Binder mutations at a strand and helix site on a DUF5667 protein

A phenylalanine on one strand of the target, a bacterial DUF5667 domain-containing protein, marked a largely nonpolar patch between an exposed strand edge and a helix. The starting design, an 87-residue minibinder, paired its own strand with that edge and laid its first helix across the patch. All structures and binding effects described here were predicted by computation, not measured.

Target sequence: MFKRLFAILALFIGTNAVLAEDIHFDNEVYTLKYSALAPQTSGYGNEYFKKYENVSNWTKMVGIYYYPNEKDPIKYAQDFDKTVENTDNSVLLKFIQNKKYDKAAISFLVNGCENAKKYFEYDIYKFEKHPDKGMMVLKYAVKHYFANDSEIKSIAEKIKENNDKCLETIISSPIPPIVEKDIQLKE

Starting binder sequence: GYIVIAGVSDENLLPDVALLRNKMSSVLSPKTYSELFEAIRIVGESDNLLEFINAVNEAYDKGGEEAALRVIREWYRIYKRLKRARQ

The predicted pose of the binder on its target:
């Protein structure tokens, strides 16, 4: 009796360490915390966050989105680029393609404010064909809060120093497959 | 490796652009700020973006929004014309 009870306790302890579907991006681990059908596109979205962060409170995230009816990812990316360029709170950093011209990525900054705290959001989106049908999108986002000019300058320098590396990482990395689970909890 | 299709700002000047936008978003009317944003994009295709940033800051400090707007419009007009002439 005692040995069987101890073995059961060991199994529960072990399973706690492997709770969520995880992905690795740029040497960091992200956990799936949002997964939902997108009714307007009949697609699906997965959003991954740092271990102690969530959909409502994050500093880094990875999004994966499936668009089953989008046939031309490059055209979609071109239209998205125009939207970024024409949005007052956004600054295009780079629009790039891979050497085969069948994938595109866009990096940009968004200015925002939450509860009187100003921030920059550094965004990269990659657009490519799904292996079977439609388009896959990978989103990488980092949120940087600031209070003064010294912090703004530091954030901008960090983004400048890392933008090319992040673009290279994204354009060359495979997009993880969509996980079709309903995870829409507000946290 | 990748192929660059577009990029609107000189990356070496990203800190200066970020500082200008933060300052001006709080003190310019929405219309004037929108004109500044468009001018940054057009002038940013040239080697003169830093000079533009400094001119806008100086004009604002000396004569407020009206002075800044005159600088923004003058530089936009000049660089829009220069861009067309190179095409």
């Amino acid at each position: 009796m005692f040995k069987r009870l101890f073995a059961i306790l060991a199994l529960f302890i072990g399973t706690n360490a492997v709770l969520a579907e995880d992905i690795h991006f740029d040497n960091e681990v992200y956990t799936l915390k949002y997964s939902a059908l997108a009714p307007q596109t009949s697609g699906y979205g997965n959003e991954y966050f740092k271990k102690y962060e969530n959909v409502s409170n994050w500093t880094k995230m990875v999004g994966i989105y499936y668009y089953p009816n989008e046939k031309d990812p490059i055209k979609y990316a071109q239209d998205f680029d125009k939207t970024v360029e024409n949005t007052d709170n956004s600054v295009l950093l780079k629009f790039i393609q891979n050497k085969k011209y069948d994938k595109a990525a866009i990096s940009f900054l968004v200015n925002g404010c939450e509860n009187a705290k100003k921030y920059f959001e550094y965004d990269i989106y990659k657009f490519e064909k799904h292996p079977d049908k439609g388009m896959m999108v990978l989103k990488y986002a980092v949120k940087h809060y600031f209070a003064n000019d010294s912090e703004i300058k530091s954030i901008a320098e960090k983004i400048k120093e890392n933008n090319d590396k992040c673009l290279e990482t994204i354009i060359s990395s495979p997009i993880p497959p969509i996980v079709e689970k309903d995870i829409q909890l507000k946290e | 490796g990748y192929i660059v299709i577009a990029g609107v700002s000189d990356e070496n000047l990203l800190p200066d652009v970020a500082l200008l936008r933060n300052k001006m978003s709080s003190v310019l009317s929405p219309k004037t700020y929108s004109e500044l944003f468009e001018a940054i994009r057009i002038v940013g295709e040239s080697d003169n973006l830093l000079e533009f940033i400094n001119a806008v800051n100086e004009a604002y400090d000396k004569g407020g929004e009206e002075a800044a707007l005159r600088v923004i419009r003058e530089w936009y007009r000049i660089y829009k014309r220069l861009k067309r002439a190179r095409q």

Each variant was made from the best design so far, called the reference, and compared with it.

(1) Arginine 21, in the binder's first helix, was changed to methionine. The arginine had touched target Val91 and hydrogen-bonded to the Asp88 backbone. The mutation was predicted to be highly favorable and was carried forward. Met21 kept Val91 and reached target Phe120, suggesting that a flexible, uncharged side chain suited this nonpolar patch.

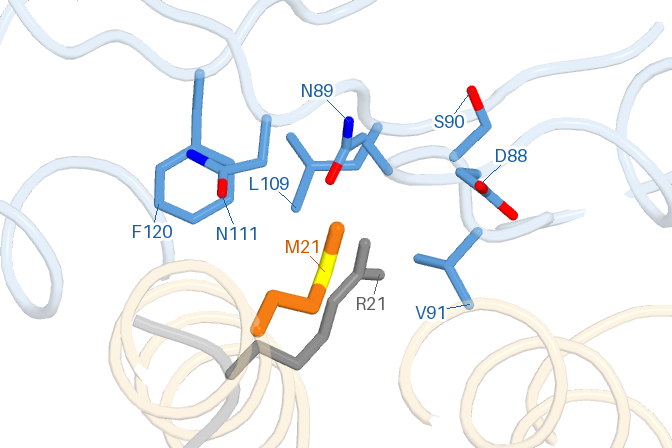
Arginine 21 (gray) to methionine (orange), with target residues including Asp88, Val91 and Phe120 in blue. Throughout, dashed lines are the polar contacts of just the one model drawn; the text follows the consensus of the predictions, so the two can differ.

(2) Leucine 14 to methionine and alanine 18 to isoleucine were combined in the same helix. Leu14 had contacted target Leu93, Ile159 and Lys160, and Ala18 had rested on Phe120. This binder was a weaker predicted hit than the reference and was dropped. Met14 exchanged target Ile159 for Asn163, while Ile18 added Leu109, Ala156 and Ile159. The branched isoleucine may have crowded the interface, but neither mutation was tested alone.

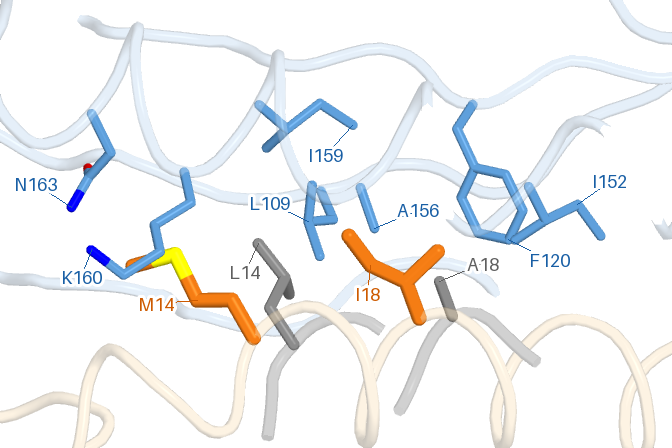
Leucine 14 to methionine and alanine 18 to isoleucine, near target Phe120, Ile159 and Lys160.

(3) Valine 8, a binder loop residue whose backbone hydrogen-bonded to that of target Leu93, was changed to isoleucine. Modelled binding moved upward, and the variant became the reference. Ile8 made the same backbone bond and nothing new, so the contacts did not explain the gain.

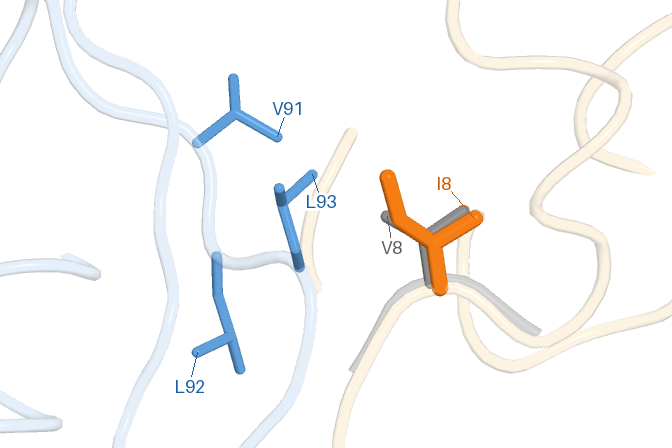
Valine 8 to isoleucine, beside target Val91, Leu92 and Leu93.

(4) Glutamate 11 to methionine, in the binder's first helix, accompanied phenylalanine 37 to leucine, in its second. Glu11 had formed a salt bridge with target Lys94 and a hydrogen bond with Asn163, close to the like charge of Asp164. Phe37 had covered target Asp88 through Val91. With both mutations in place, the binder was predicted to bind far better, and both were kept. Met11 lay against target Leu93, Lys160 and Asn163, and Leu37 retained Asn89 and Ser90. Relief of charge repulsion and added nonpolar contact may have helped, although the credit could not be divided.

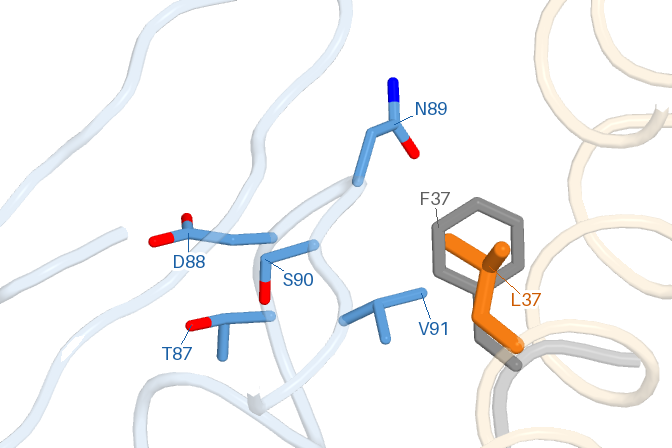
Phenylalanine 37 to leucine, beside target Thr87 through Val91.

(5) Binder methionine 21, now nestled among target Val91, Leu109, Asn111 and Phe120, was changed to lysine. The computed effect was unfavorable, and methionine stayed. Lys21 hydrogen-bonded to target Asn111 but lost Phe120. The new bond probably did not repay the cost of placing a charge among nonpolar residues.

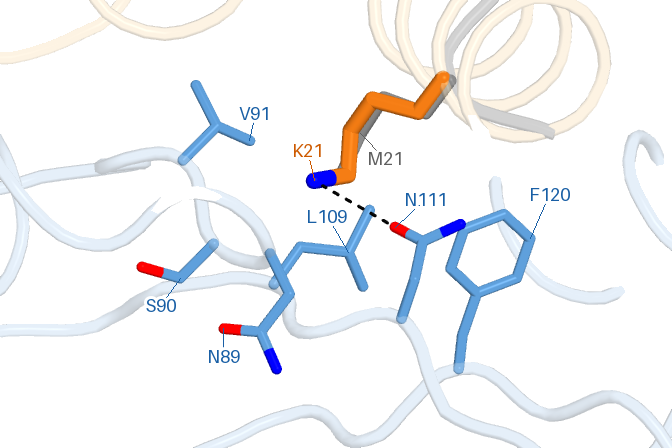
Methionine 21 to lysine, with target Val91, Leu109, Asn111 and Phe120.

(6) Methionine 21, with the same four target contacts, was changed to tyrosine. The resulting binder was a far weaker predicted hit and was set aside. Tyr21 kept all four and hydrogen-bonded to the target backbone at Asn89, Ser90, Leu109 and Asn111. These contacts did not account for the decline, though a large, rigid ring may have fitted less comfortably than a flexible chain.

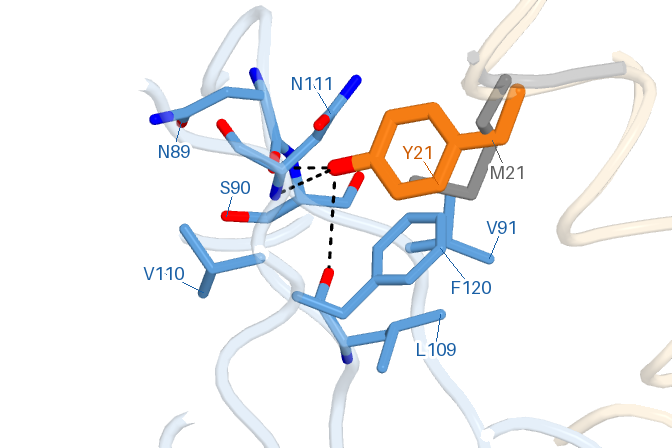
Methionine 21 to tyrosine, with target Asn89, Ser90, Leu109, Asn111 and Phe120.

(7) Glycine 1, at the binder's amino terminus, was changed to arginine. Its backbone had hydrogen-bonded to target Glu168. Modelled binding moved neither up nor down appreciably, and the reference stood. Arg1 touched target Lys99 instead, apparently trading one peripheral contact for another.

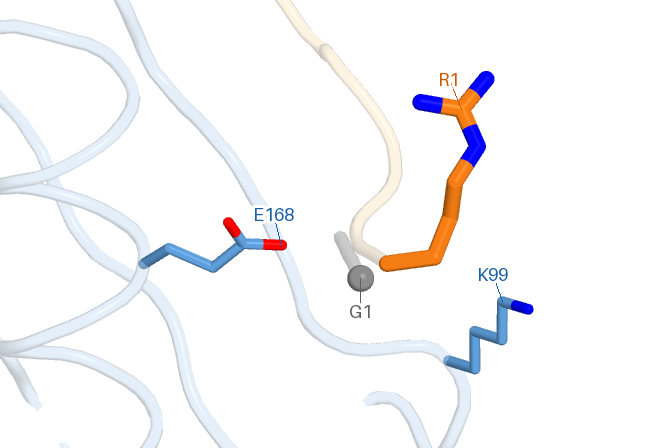
Glycine 1 to arginine, near target Lys99 and Glu168.

(8) Tyrosine 2, in the same binder loop, was changed to tryptophan. It had contacted target Ile96, Leu167 and Glu168 and hydrogen-bonded to Asp164. With tryptophan in place, the binder was expected to bind about equally well, so tyrosine remained. Trp2 kept target Ile96 but shifted toward Gln97, Asn98, Lys103, Ala104 and Ile171, which may have offset the lost contacts.

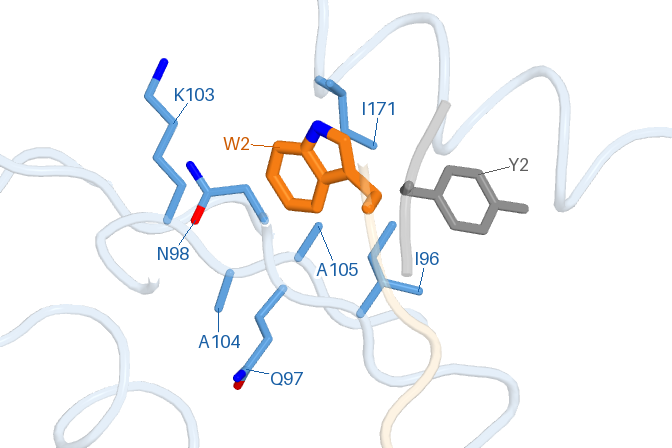
Tyrosine 2 to tryptophan, with target Ile96, Asn98, Lys103 and Ile171.

(9) Proline 15, which met target Ala156 and Glu157 from the binder's first helix, was changed to valine. The mutation had essentially no predicted effect and was not kept. Val15 touched target Lys153 and Ala156, suggesting that either compact nonpolar residue could serve.

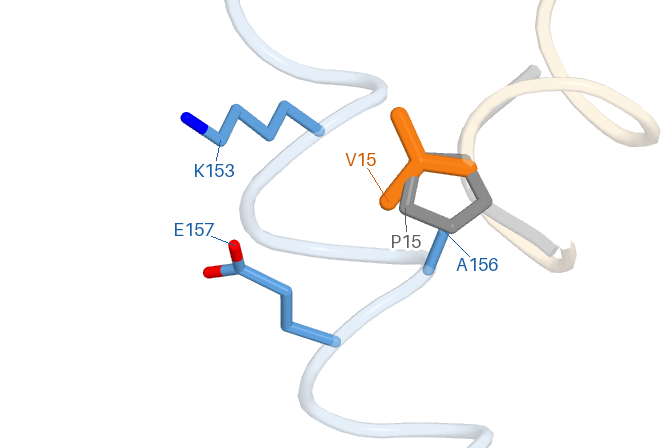
Proline 15 to valine, facing target Lys153, Ala156 and Glu157.

(10) Tyrosine 33 to glutamate and leucine 37 to tyrosine were combined in the binder's second helix. Tyr33 had touched target Asn89 and hydrogen-bonded to Asn111, while Leu37 had met Asn89 and Ser90. The variant was a comparable predicted hit and did not replace the reference. Glu33 only grazed target Asp88, whereas Tyr37 spread across Asp88 through Val91. The mutations may have cancelled out, or each may have mattered little.

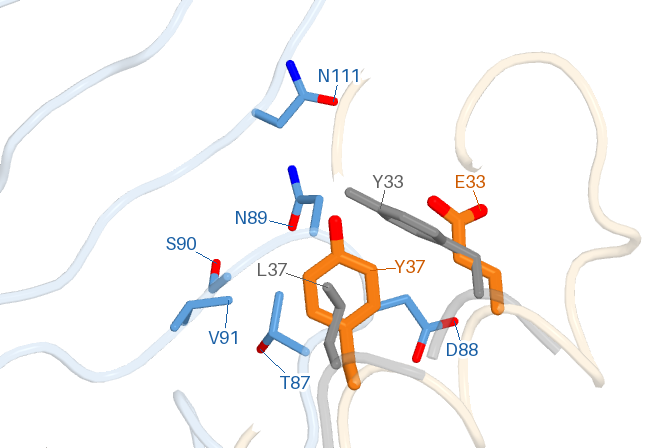
Tyrosine 33 to glutamate and leucine 37 to tyrosine, near target Asp88, Asn89, Ser90 and Asn111.

(11) Isoleucine 5 to threonine, in the binder's strand, was paired with leucine 19 to phenylalanine, in its first helix. Ile5 had lain along target Phe95, Ile96 and Gln97, and Leu19 against Asp149, Ile152 and Lys153. Computed binding stayed about level, and neither mutation was retained. Thr5 lost the nonpolar contacts but preserved a backbone bond to target Phe95 and added a side-chain bond there. Phe19 kept target Ile152 and Lys153. The intact strand pairing may have cushioned the change.

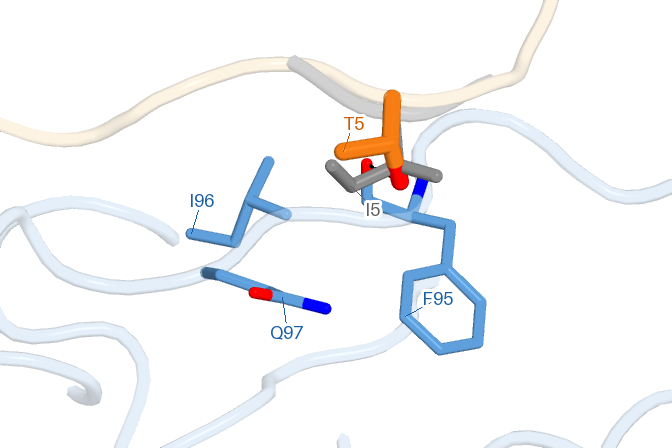
Isoleucine 5 to threonine, alongside target Phe95, Ile96 and Gln97.

(12) Binder methionine 21, in contact with target Val91, Leu109, Asn111 and Phe120, was changed to histidine. With this mutation the binder was expected to bind less well, and the reference held. His21 hydrogen-bonded to the backbone of target Asn89 and still reached Phe120, but lost Leu109. Its polar ring probably matched the patch less well than methionine did.

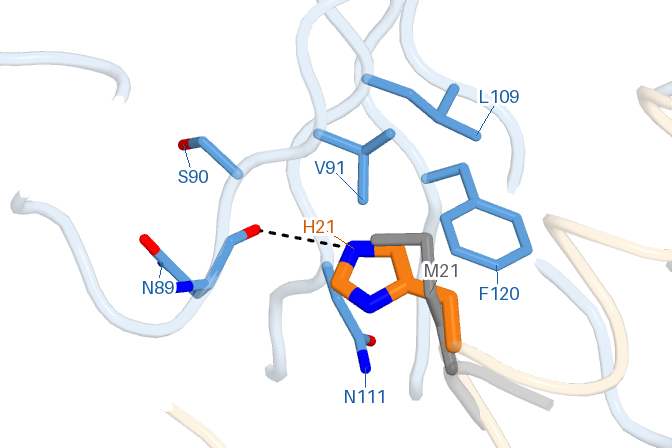
Methionine 21 to histidine, with target Asn89, Val91, Leu109 and Phe120.

(13) Asparagine 22, which touched target Phe146 and Ile152 from the binder's first helix, was changed to alanine. The mutation was predicted to be roughly neutral and was not adopted. Ala22 retained only target Phe146, implying that the amide group had contributed little.

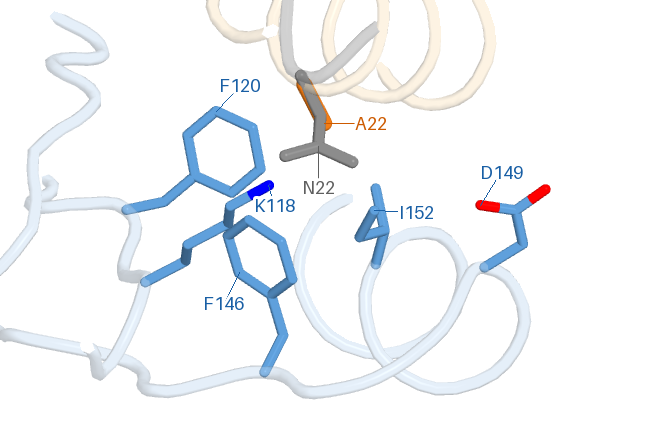
Asparagine 22 to alanine, near target Lys118, Phe146 and Ile152.

(14) Isoleucine 8 to tyrosine and leucine 14 to glutamine were introduced together in the binder. Ile8 had shared a backbone bond with target Leu93, and Leu14 had leaned on Ala156, Ile159 and Lys160. This binder was a far weaker predicted hit and was discarded. It could not be placed reliably on the target, so its contacts were unknown. Added bulk in the loop, a polar group on the helix's nonpolar face, or both could have been responsible.

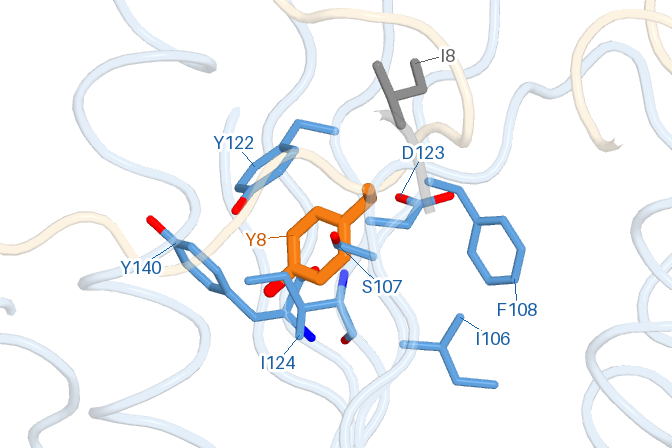
Isoleucine 8 to tyrosine, overlaid on the reference pose, with target residues including Ile106, Phe108 and Tyr122.

(15) Serine 25, which hydrogen-bonded to target Asn111 from the binder's first helix, was changed to phenylalanine. Modelled binding showed no clear movement, and serine was retained. Phe25 rested against target Asn111 and Gly112, and binder Ser26 gained a hydrogen bond to target Lys118, perhaps compensating for the lost one.

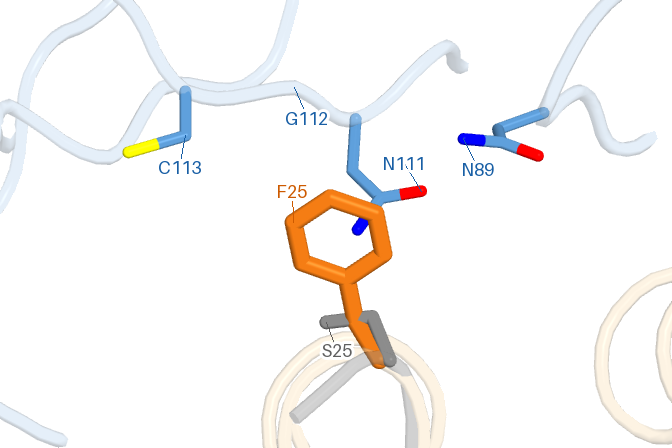
Serine 25 to phenylalanine, near target Asn111, Gly112 and Cys113.

The best design overall was variant 4, which was predicted to bind far better than the start and had a confidently modelled interface. It carried arginine 21 to methionine, valine 8 to isoleucine, glutamate 11 to methionine and phenylalanine 37 to leucine.

Final binder sequence: GYIVIAGISDMNLLPDVALLMNKMSSVLSPKTYSELLEAIRIVGESDNLLEFINAVNEAYDKGGEEAALRVIREWYRIYKRLKRARQ

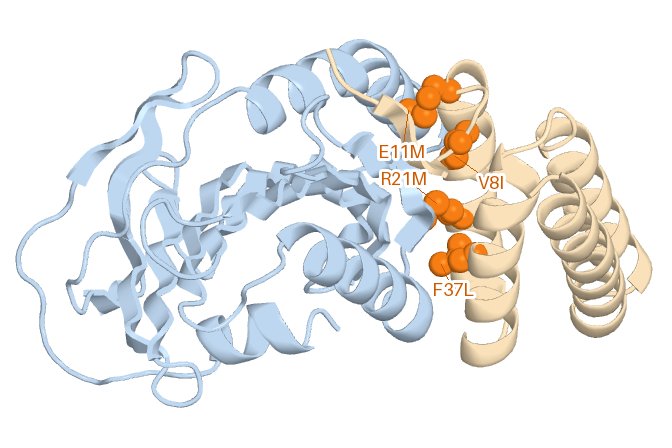
The final complex, with the target in pale blue, the binder in pale orange and side chains that differ from the start as orange spheres.

The predictions favored a binder that combined backbone pairing with a largely nonpolar helix face. Binder residues 3, 5, 6 and 8 hydrogen-bonded along target Gln97, Phe95 and Leu93, with isoleucine preferred to valine at position 8. Binder Met11, Leu14, Pro15 and Leu19 lined the target's helix, and the small Ala18 sat on target Phe120. The clearest preference was at binder position 21, where flexible, uncharged methionine against target Val91, Leu109 and Phe120 outranked arginine, lysine, histidine and tyrosine, although each of those made hydrogen bonds. Binder Met11 and Leu37 were favored as a pair.

The predictions argued against charges or polar rings at binder position 21, against Met14 combined with Ile18, and strongly against Tyr8 combined with Gln14. Binder positions 1, 2, 15, 22 and 25, and the pairs 5 with 19 and 33 with 37, tolerated the mutations tried without a clear gain in predicted binding.